The target is a bacterial corrinoid adenosyltransferase, an enzyme that attaches an adenosyl group to the cobalt of vitamin B12 and its relatives. The site is a helical surface and an adjoining loop, mixing charged and hydrophobic side chains. The binder is a nanobody, numbered sequentially along its chain rather than by an antibody scheme.

Target sequence: MRLVKVYTKTGDKGTTGLADGSRVSKDDLRLESYGTIDELNSIIGICRQNINTIPAKEQKLLDSWLIAIQNDLFNLGSDLATPLSARWDNMITISEIDVKQLEKIIDYCQNQLPPLHEFVLPGGTLLNSYLHLARTVCRRAERLTVTLSKEKEINLNIIPFINRLSDLLFILSRWVQIIINKNEVTWNKNRGVRELNNISD

Starting nanobody: QVQLQESGGGLVQPGGSLRLSCAASGFTFRIQYERWYRQAPGEEREFVAFIINRIDLINYADSVKGRFTISRDNGKNTLYLQMNSLKPEDTAVYFCVAYDSSQRRSWGQGTQVTVSS

In silico complex, binder last:
């Protein structure tokens, strides 16, 4: 069965700031949480469109990891949108095994990385930049989900999954640069805008 | 398949302390995480605390923050709740609940905590 309409009118009546304060806060957090997961999934899709800049072997590995993560994020979003009381027997949920798989990928990539002695800046390639963007959106999703967990009963395995995913996205941003022999861009406190001299009067 | 047994409840004066234990047995490898809940007569059960050891995340209900401490001994498969500075409004049956990978709940039978002068 397909949706009868591509839009609904339930959003038209909104639960935003015009409702009594207690209801708006709770509904907004659930909506914001899974909406941020959907945003993250879109950014990972962009990362996948930029994998052609790395060697074919690593391209296959990275794409396989990212598409698996996209499927997990879809399941995670559905999990967040579904109160525990409304669950069905065959619903796919995030569990500890998913977190362990992220950790295995992190370890595989991290064993190939040199020590990091400075903070890094996003950039150098589009793939690196979008992986960093994904990381920051993933961290926002984590904060929203932790806040939601204080008010609603959710699958608590979601939190360590999102937490580890942000670590993975950071490690991947480094890994994709190293495998093409590009240095990471590092922070320098003394190179802010005040030090610029490339504009003439 | 997972059995939970709470213990350590009892009668205590306001300001007193109790330590609750929740011992897990049976198919404990299926437990993904646990929580403490409490329920006063005629009330809905109320979240008290949870712990996620993997990321060192501990969370408490606002009503118990600063007074209660959750911990877990993974070797004994036992969850603990240290309750200090107890108040009459803490009077309830305290439950632990374990969740499997499908988020199915296994409840203990509960332990009564009564705080009265």
């Amino acid at each position: 069965m397909r949706l009868v309409k591509v839009y609904t009118k339930t959003g038209d009546k909104g639960t935003t700031g015009l409702a009594d304060g207690s209801r708006v806060s709770k509904d907004d957090l659930r909506l914001e949480s899974y909406g941020t997961i959907d945003e993250l999934n879109s950014i990972i899709g962009i990362c996948r469109q930029n994998i052609n800049t790395i060697p074919a072997k690593e391209q296959k590995l990275l794409d396989s990891w990212l598409i698996a993560i996209q499927n997990d994020l879809f399941n995670l979003g559905s999990d967040l949108a579904t109160p525990l009381s409304a669950r069905w027997d065959n619903m796919i949920t995030i569990s500890e095994i998913d977190v362990k798989q992220l950790e295995k990928i992190i370890d595989y990539c991290q064993n190939q990385l040199p020590p990091l002695h400075e903070f890094v800046l996003p950039g150098g390639t589009l793939l690196n930049s979008y992986l960093h963007l994904a990381r920051t959106v993933c961290r926002r999703a984590e904060r929203l989900t932790v806040t939601l967990s204080k008010e609603k009963e959710i699958n608590l395995n979601i939190i360590p999954f999102i937490n580890r995913l942000s670590d993975l996205l950071f490690i991947l941003s480094r890994w994709v640069q190293i495998i093409i022999n590009k240095n990471e861009v590092t922070w320098n406190k003394n190179r802010g805008v005040r030090e610029l001299n490339n504009i003439s009067d | 398949q997972v059995q939970l047994q709470e213990s350590g409840g009892g009668l205590v004066q306001p300001g007193g302390s109790l330590r609750l234990s929740c011992a897990a047995s049976g198919f404990t490898f299926r437990i993904q995480y646990e929580r403490w809940y409490r329920q006063a007569p005629g009330e809905e059960r109320e979240f008290v605390a949870f712990i996620i050891n993997r990321i060192d995340l501990i969370n408490y209900a606002d009503s118990v923050k600063g007074r209660f401490t959750i911990s877990r001994d993974n070797g004994k498969n036992t969850l603990y709740l240290q309750m200090n500075s107890l108040k009459p409004e803490d009077t309830a049956v305290y439950f632990c609940v374990a969740y499997d990978s499908s988020q199915r709940r296994s409840w203990g039978q509960g332990t009564q905590v009564t705080v009265s002068s």

Every structure and binding outcome here is computed, not measured. Each design makes one or two swaps in the running best, which at first is the starting nanobody.

In the binder's CDR3, R105 forms a salt bridge with target E153. Could R105K strengthen binding?

Prediction: No, binding likely stays level. Lysine keeps the salt bridge, which suggests that either positive side chain serves here. The swap is not kept.

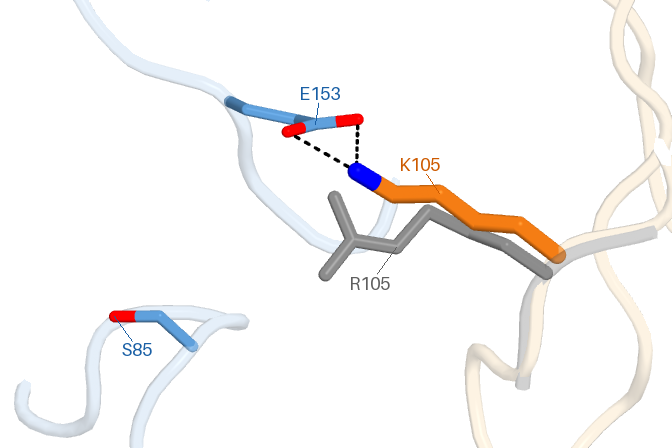
R105K near target S85 and E153, with the old side chain in gray, the new one in orange and target residues in blue. Throughout, dashed lines are the polar contacts of just the one model drawn; only those that persist from model to model count as bonds in the text.

Binder R35, in CDR1, pairs with target E153, rests against L156 and hydrogen-bonds to the I154 backbone. Binder I55, in CDR2, lies against target I159, P160 and N163. How does R35Y with I55E change affinity?

Prediction: It probably lowers it, and the pair is dropped. The model cannot place this binder reliably. Losing a salt bridge or bringing a charge onto a hydrophobic patch could each be responsible.

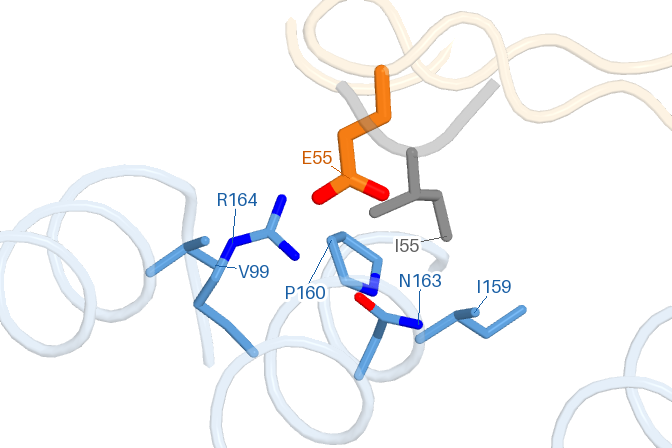
I55E, overlaid on the earlier pose, near target I159, P160, N163 and R164.

Binder Y33, in CDR1, covers target N155, L156 and N157 and hydrogen-bonds to the L156 backbone. The backbone of binder S101, in CDR3, bonds to target T93. Briefly: Y33N plus S101V, and binding?

Prediction: The pair impairs it and is set aside. No dependable arrangement emerges. Asparagine may be too short to replace the ring's contacts, but its effect cannot be separated from the valine's.

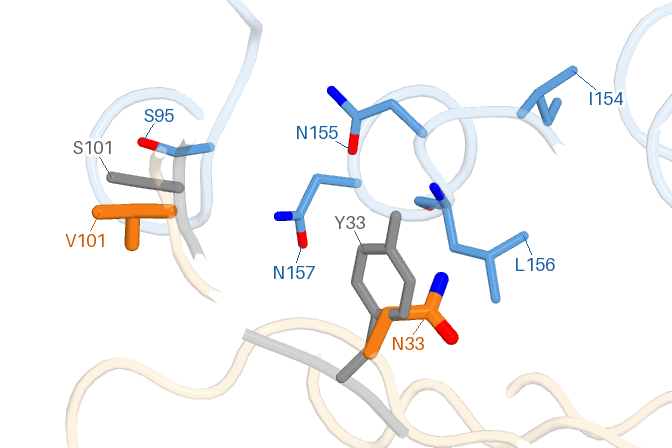
Y33N and S101V, overlaid on the earlier pose, near target S95, N155, L156 and N157.

Binder I52, in CDR2, sits against target I159 and P160. Could I52W tighten binding?

Prediction: No, it likely reduces binding, so isoleucine stays. The docking becomes uncertain. Tryptophan is also hydrophobic, but its broad, rigid rings may not fit where a compact side chain does.

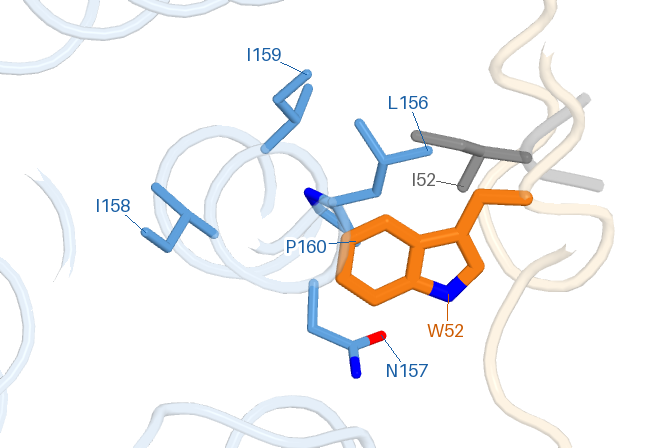
I52W, overlaid on the earlier pose, near target L156, I159 and P160.

Binder Y33 lies along the target's N155–N157 stretch, and F50, in CDR2, touches target S149 and L156. How does Y33Q with F50W change affinity?

Prediction: It probably leaves it about unchanged, and neither swap is kept. The binder shifts: Q33 only grazes target L156, and W50 meets I159. Binder I55, L57 and Y60 gain contacts with target R164, N163 and K150, respectively, while Q32 and R35 lose hydrogen bonds to the target backbone. Gains and losses appear to cancel.

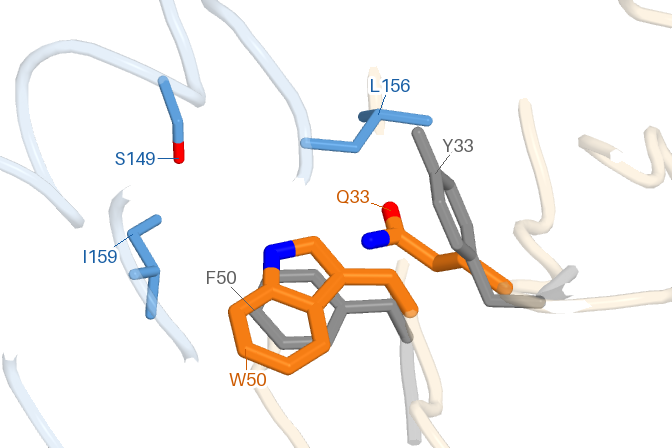
Y33Q and F50W near target S149, L156 and I159, with the old binder overlaid on the new pose.

Binder Y99, in CDR3, leans on target E153 and hydrogen-bonds to it. Briefly: Y99Q and binding?

Prediction: It impairs it, and tyrosine stays. The modelled complex is too uncertain to read. Glutamine can donate a hydrogen bond, but probably lacks the ring's reach and flat surface.

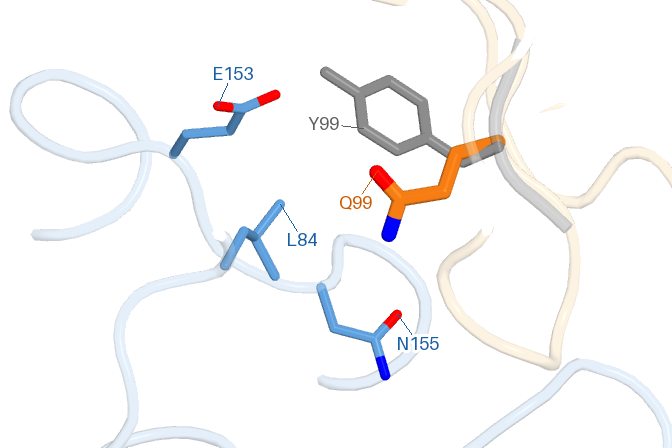
Y99Q, overlaid on the earlier pose, near target L84, E153 and N155.

Binder I55 touches target I159, P160 and N163, while Y99 engages target E153. Could I55M with Y99L boost binding?

Prediction: No, it likely reduces binding, and both are discarded. The binder finds no clear seat. Leucine cannot hydrogen-bond to E153, and methionine changes the shape at position 55; either could matter.

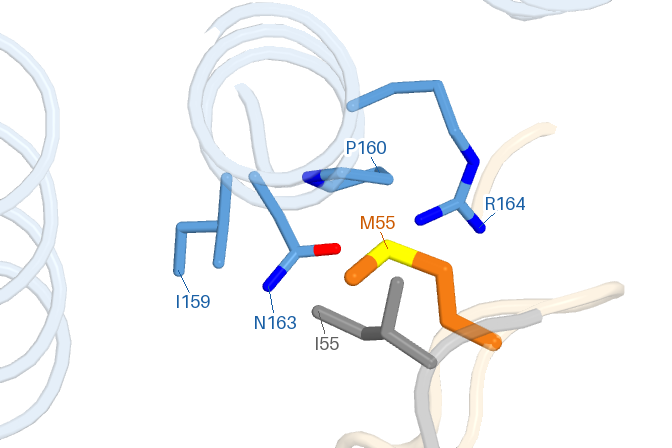
I55M, overlaid on the earlier pose, near target I159, P160, N163 and R164.

Binder L57, in CDR2, contacts target I159. How does L57I change affinity?

Prediction: It probably lowers it, so leucine stays. Although the two residues are isomers, the placement becomes unreliable. Branching next to the backbone may suit this position poorly.

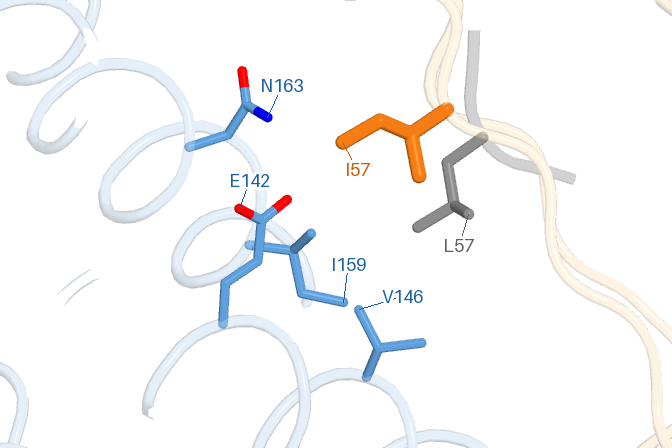
L57I near target E142, V146, I159 and N163.

Binder Y33 still rests on target N155, L156 and N157. Briefly: Y33E alone, and binding?

Prediction: It impairs it and is not kept. The model settles on no trustworthy pose. A negative charge may be unwelcome beside the target's L156 and the loop's backbone carbonyls.

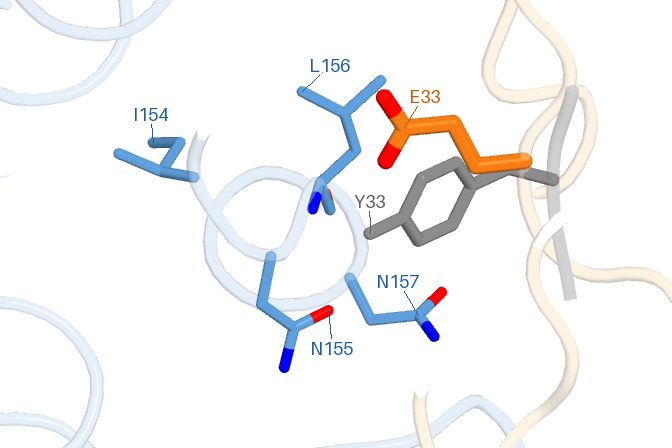
Y33E, overlaid on the earlier pose, near target N155, L156 and N157.

Binder R35 pairs with target E153. Binder R54, in CDR2, forms salt bridges with target E96 and E103 and touches V99, though it lies near the like-charged K100. Could R35H with R54S strengthen binding?

Prediction: No, it likely reduces binding, and both arginines stay. The binder's position is left in doubt. Both replacements are shorter and largely uncharged, so lost salt bridges are a plausible cause, though neither swap is tested alone.

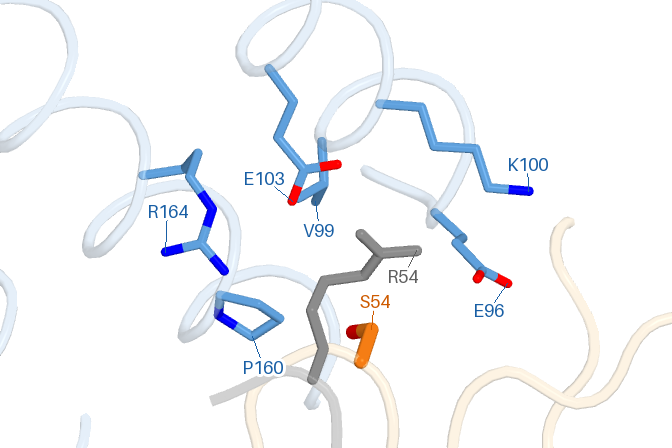
R54S, overlaid on the earlier pose, near target E96, V99, K100 and E103.

Binder F29, in CDR1, has no lasting contact with the target, whereas Y33 lies on target N155–N157 and bonds to the L156 backbone. How does F29S with Y33M change affinity?

Prediction: It probably raises it greatly, and this becomes the running best. Neither new residue touches the target steadily. Instead, binder R30 gains a salt bridge with target E96, and R35 hydrogen-bonds to the side chain and backbone of target S149. Binder Q32 gives up its bond to the target's E96 backbone, and R35 its bond to I154 and its close fit against E153.

The benefit seems indirect, perhaps a resettling of CDR1. Simply removing tyrosine is not enough, given the designs with asparagine, glutamine or glutamate at 33, and neither swap can be credited alone.

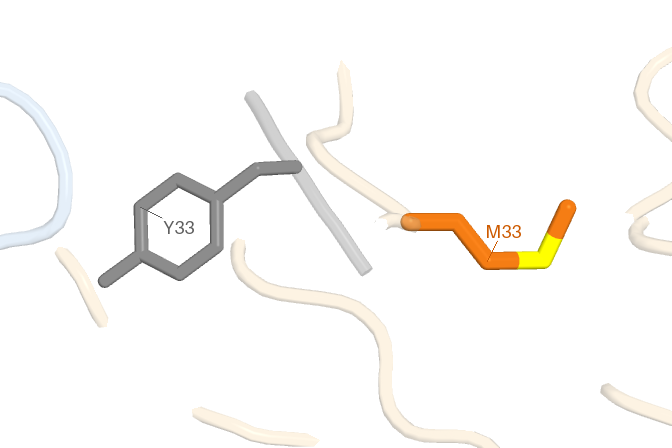
F29S and Y33M are combined in this design; the close-up shows Y33M, with the old binder overlaid on the new pose and no target residue near enough to draw.

In the new running best, binder Q103, in CDR3, touches target N155 and hydrogen-bonds to the L156 backbone. Briefly: Q103N and binding?

Prediction: It impairs it severely, so glutamine stays. Asparagine keeps those contacts and adds a hydrogen bond to N155, while binder R54 gains contact with target V99. The contacts do not explain the drop.

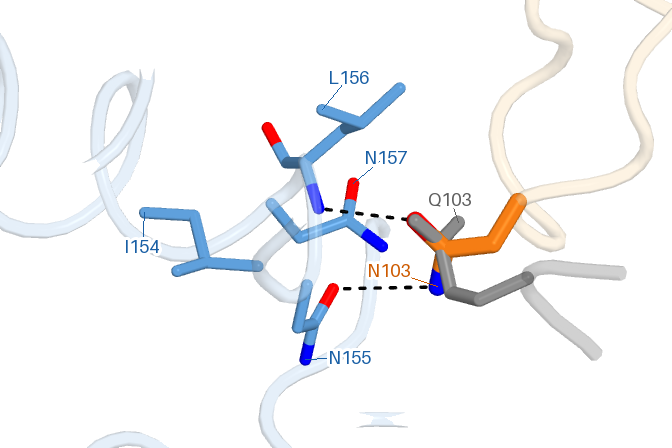
Q103N near target I154, N155, L156 and N157.

Binder Q32, in CDR1, rests against target L156, whose backbone bonds to binder Q103. Could Q32M with Q103E boost binding?

Prediction: No, it likely reduces binding, and the pair is dropped. M32 touches target E96 and L156, but the glutamate at 103 touches L156 without the backbone bond. Binder R35 and Y99 lose their hydrogen bonds to target S149 and E153, respectively, and R30 comes near the like-charged target K100. A weakened polar network is a likely cause, with the blame undivided between the swaps.

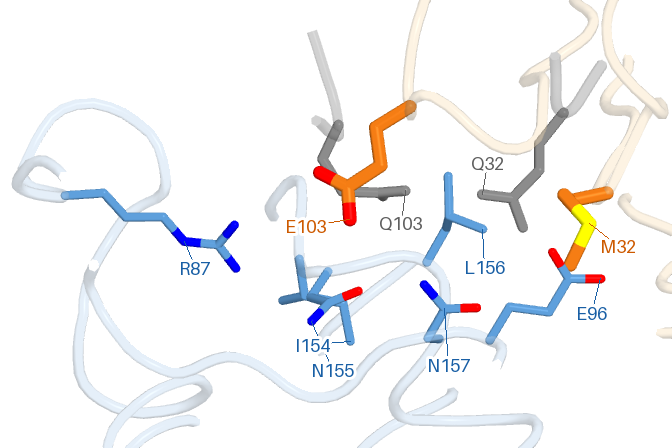
Q32M and Q103E near target E96, N155, L156 and N157.

Binder N59, in CDR2, touches target K150 and hydrogen-bonds to it. How does N59E change affinity?

Prediction: It probably raises it, giving a new running best. Glutamate forms a salt bridge with K150 and also reaches target V146. Binder R54 gains contact with target V99, while Y60 loses its backbone bond to K150. A longer side chain with a complementary charge likely outweighs that loss.

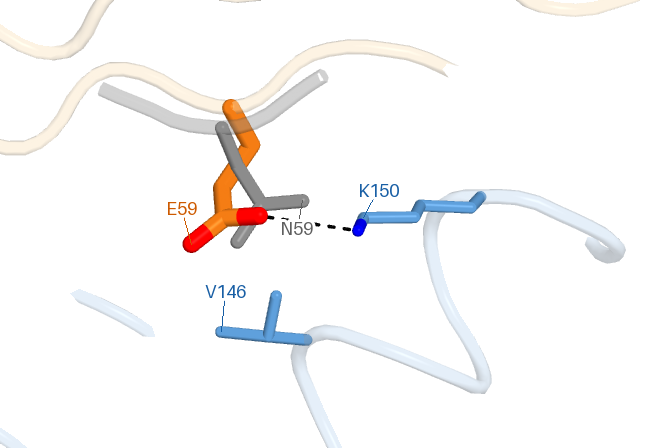
N59E near target V146 and K150.

Binder R30, in CDR1, lies against target E96 and forms a salt bridge with it. Briefly: R30L and binding?

Prediction: It impairs it, and arginine stays. Leucine makes no lasting contact. Binder Q32 also loses its hydrogen bond to target N157, although Q103 gains one to N155. The charge pair with E96 appears to be worth keeping.

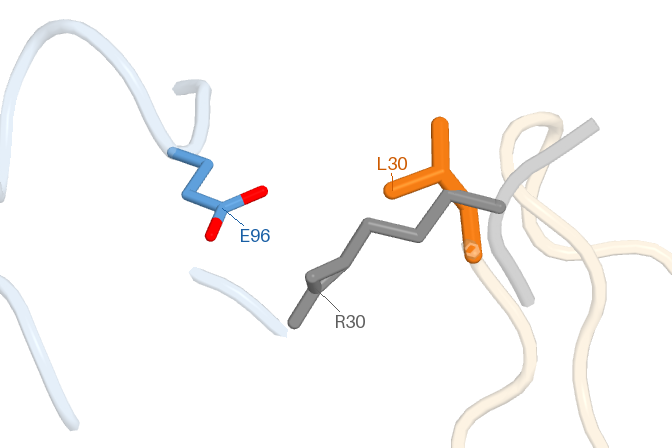
R30L near target E96.

Binder L57 now only brushes target E142, V146 and I159. Could L57M tighten binding?

Prediction: Yes, it likely boosts binding, and it joins the running best. Methionine settles against V146 and I159. Its longer, unbranched chain probably reaches a hydrophobic surface that leucine skims. Isoleucine's poorer showing, on the starting nanobody, also points to shape over hydrophobicity alone.

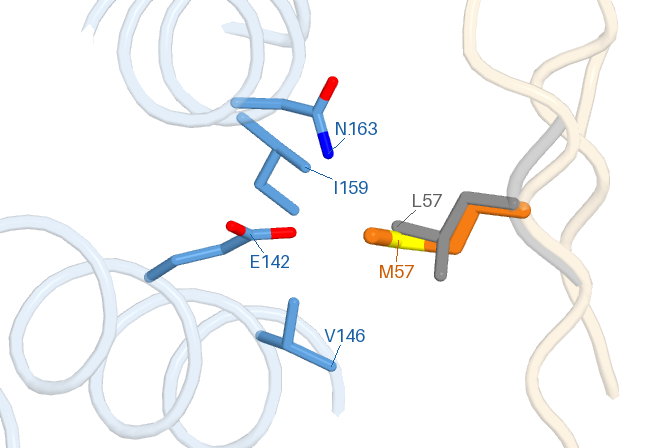
L57M near target E142, V146, I159 and N163.

Binder I55 remains against target I159, P160 and N163. How does I55P change affinity?

Prediction: It probably lowers it sharply, so isoleucine stays. No credible docking remains. Proline offers less reach and constrains the backbone, which may distort this part of CDR2.

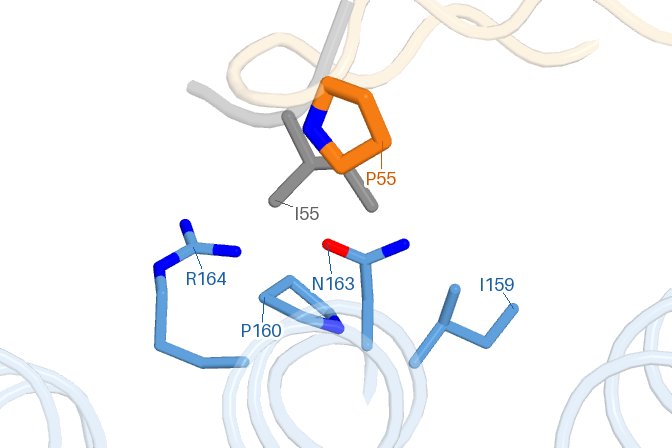
I55P near target I159, P160, N163 and R164.

Binder R54 pairs with target E96 and E103, touches V99, and bonds through its backbone to the like-charged R164. Binder E59 touches target V146 and pairs with K150. Briefly: R54I plus E59N, and binding?

Prediction: The pair impairs it severely and is discarded. The model can no longer position the binder with confidence. Both swaps remove salt bridges. Earlier designs dock well with N59, which casts suspicion on R54I without isolating it.

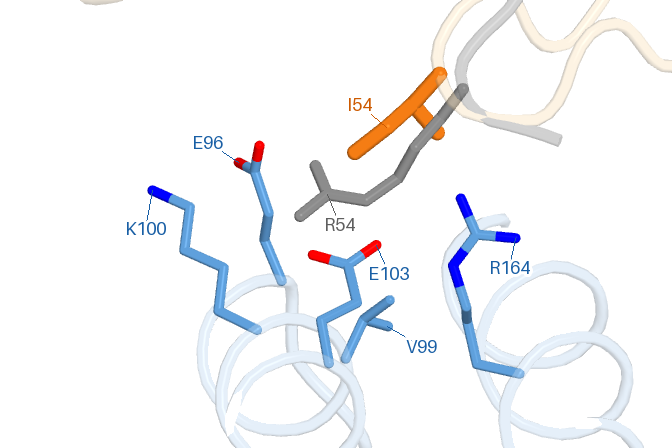
R54I, overlaid on the earlier pose, near target E96, V99, E103 and R164.

The best design overall carries F29S, Y33M, L57M and N59E. It is predicted to bind far better than the starting nanobody, with a confidently modelled interface.

Final nanobody: QVQLQESGGGLVQPGGSLRLSCAASGFTSRIQMERWYRQAPGEEREFVAFIINRIDMIEYADSVKGRFTISRDNGKNTLYLQMNSLKPEDTAVYFCVAYDSSQRRSWGQGTQVTVSS

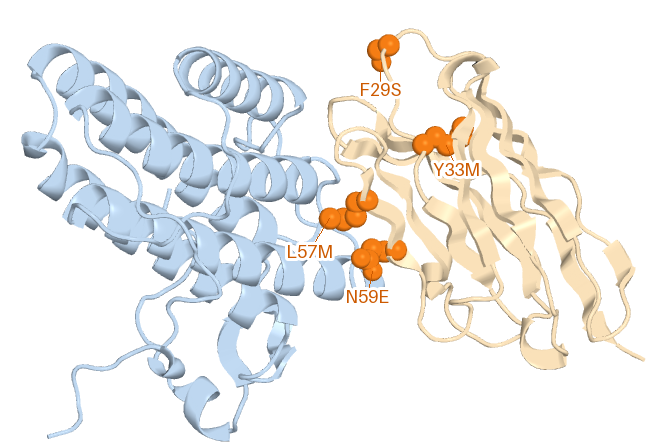
The whole final complex, with the target in pale blue, the binder in pale orange and the side chains changed by F29S, Y33M, L57M and N59E as orange spheres.

For this target, the predictions favor complementary charges around a closely fitted hydrophobic patch. Binder R30 and R54 answer target E96, with R54 also reaching E103. Arginine or lysine at binder 105 answers target E153, and glutamate at 59 answers target K150. On the patch formed by target V146, I159 and P160, they favor isoleucine at binder 52 and 55 and flexible methionine at 57.

Along the target's S149–N157 stretch, they favor side chains that combine reach with hydrogen bonding: binder Q32 to target N157, R35 to S149, Y99 to E153 and Q103 to the L156 backbone. Serine at binder 29 and methionine at 33 are favored as a pair, despite making no steady contact.

The predictions argue against removing the salt bridges, adding bulk at binder 52, and placing proline at 55, isoleucine at 57 or glutamate at 33. They also disfavor shortening Y99 or Q103: even a swap that preserves the visible contacts can weaken predicted binding.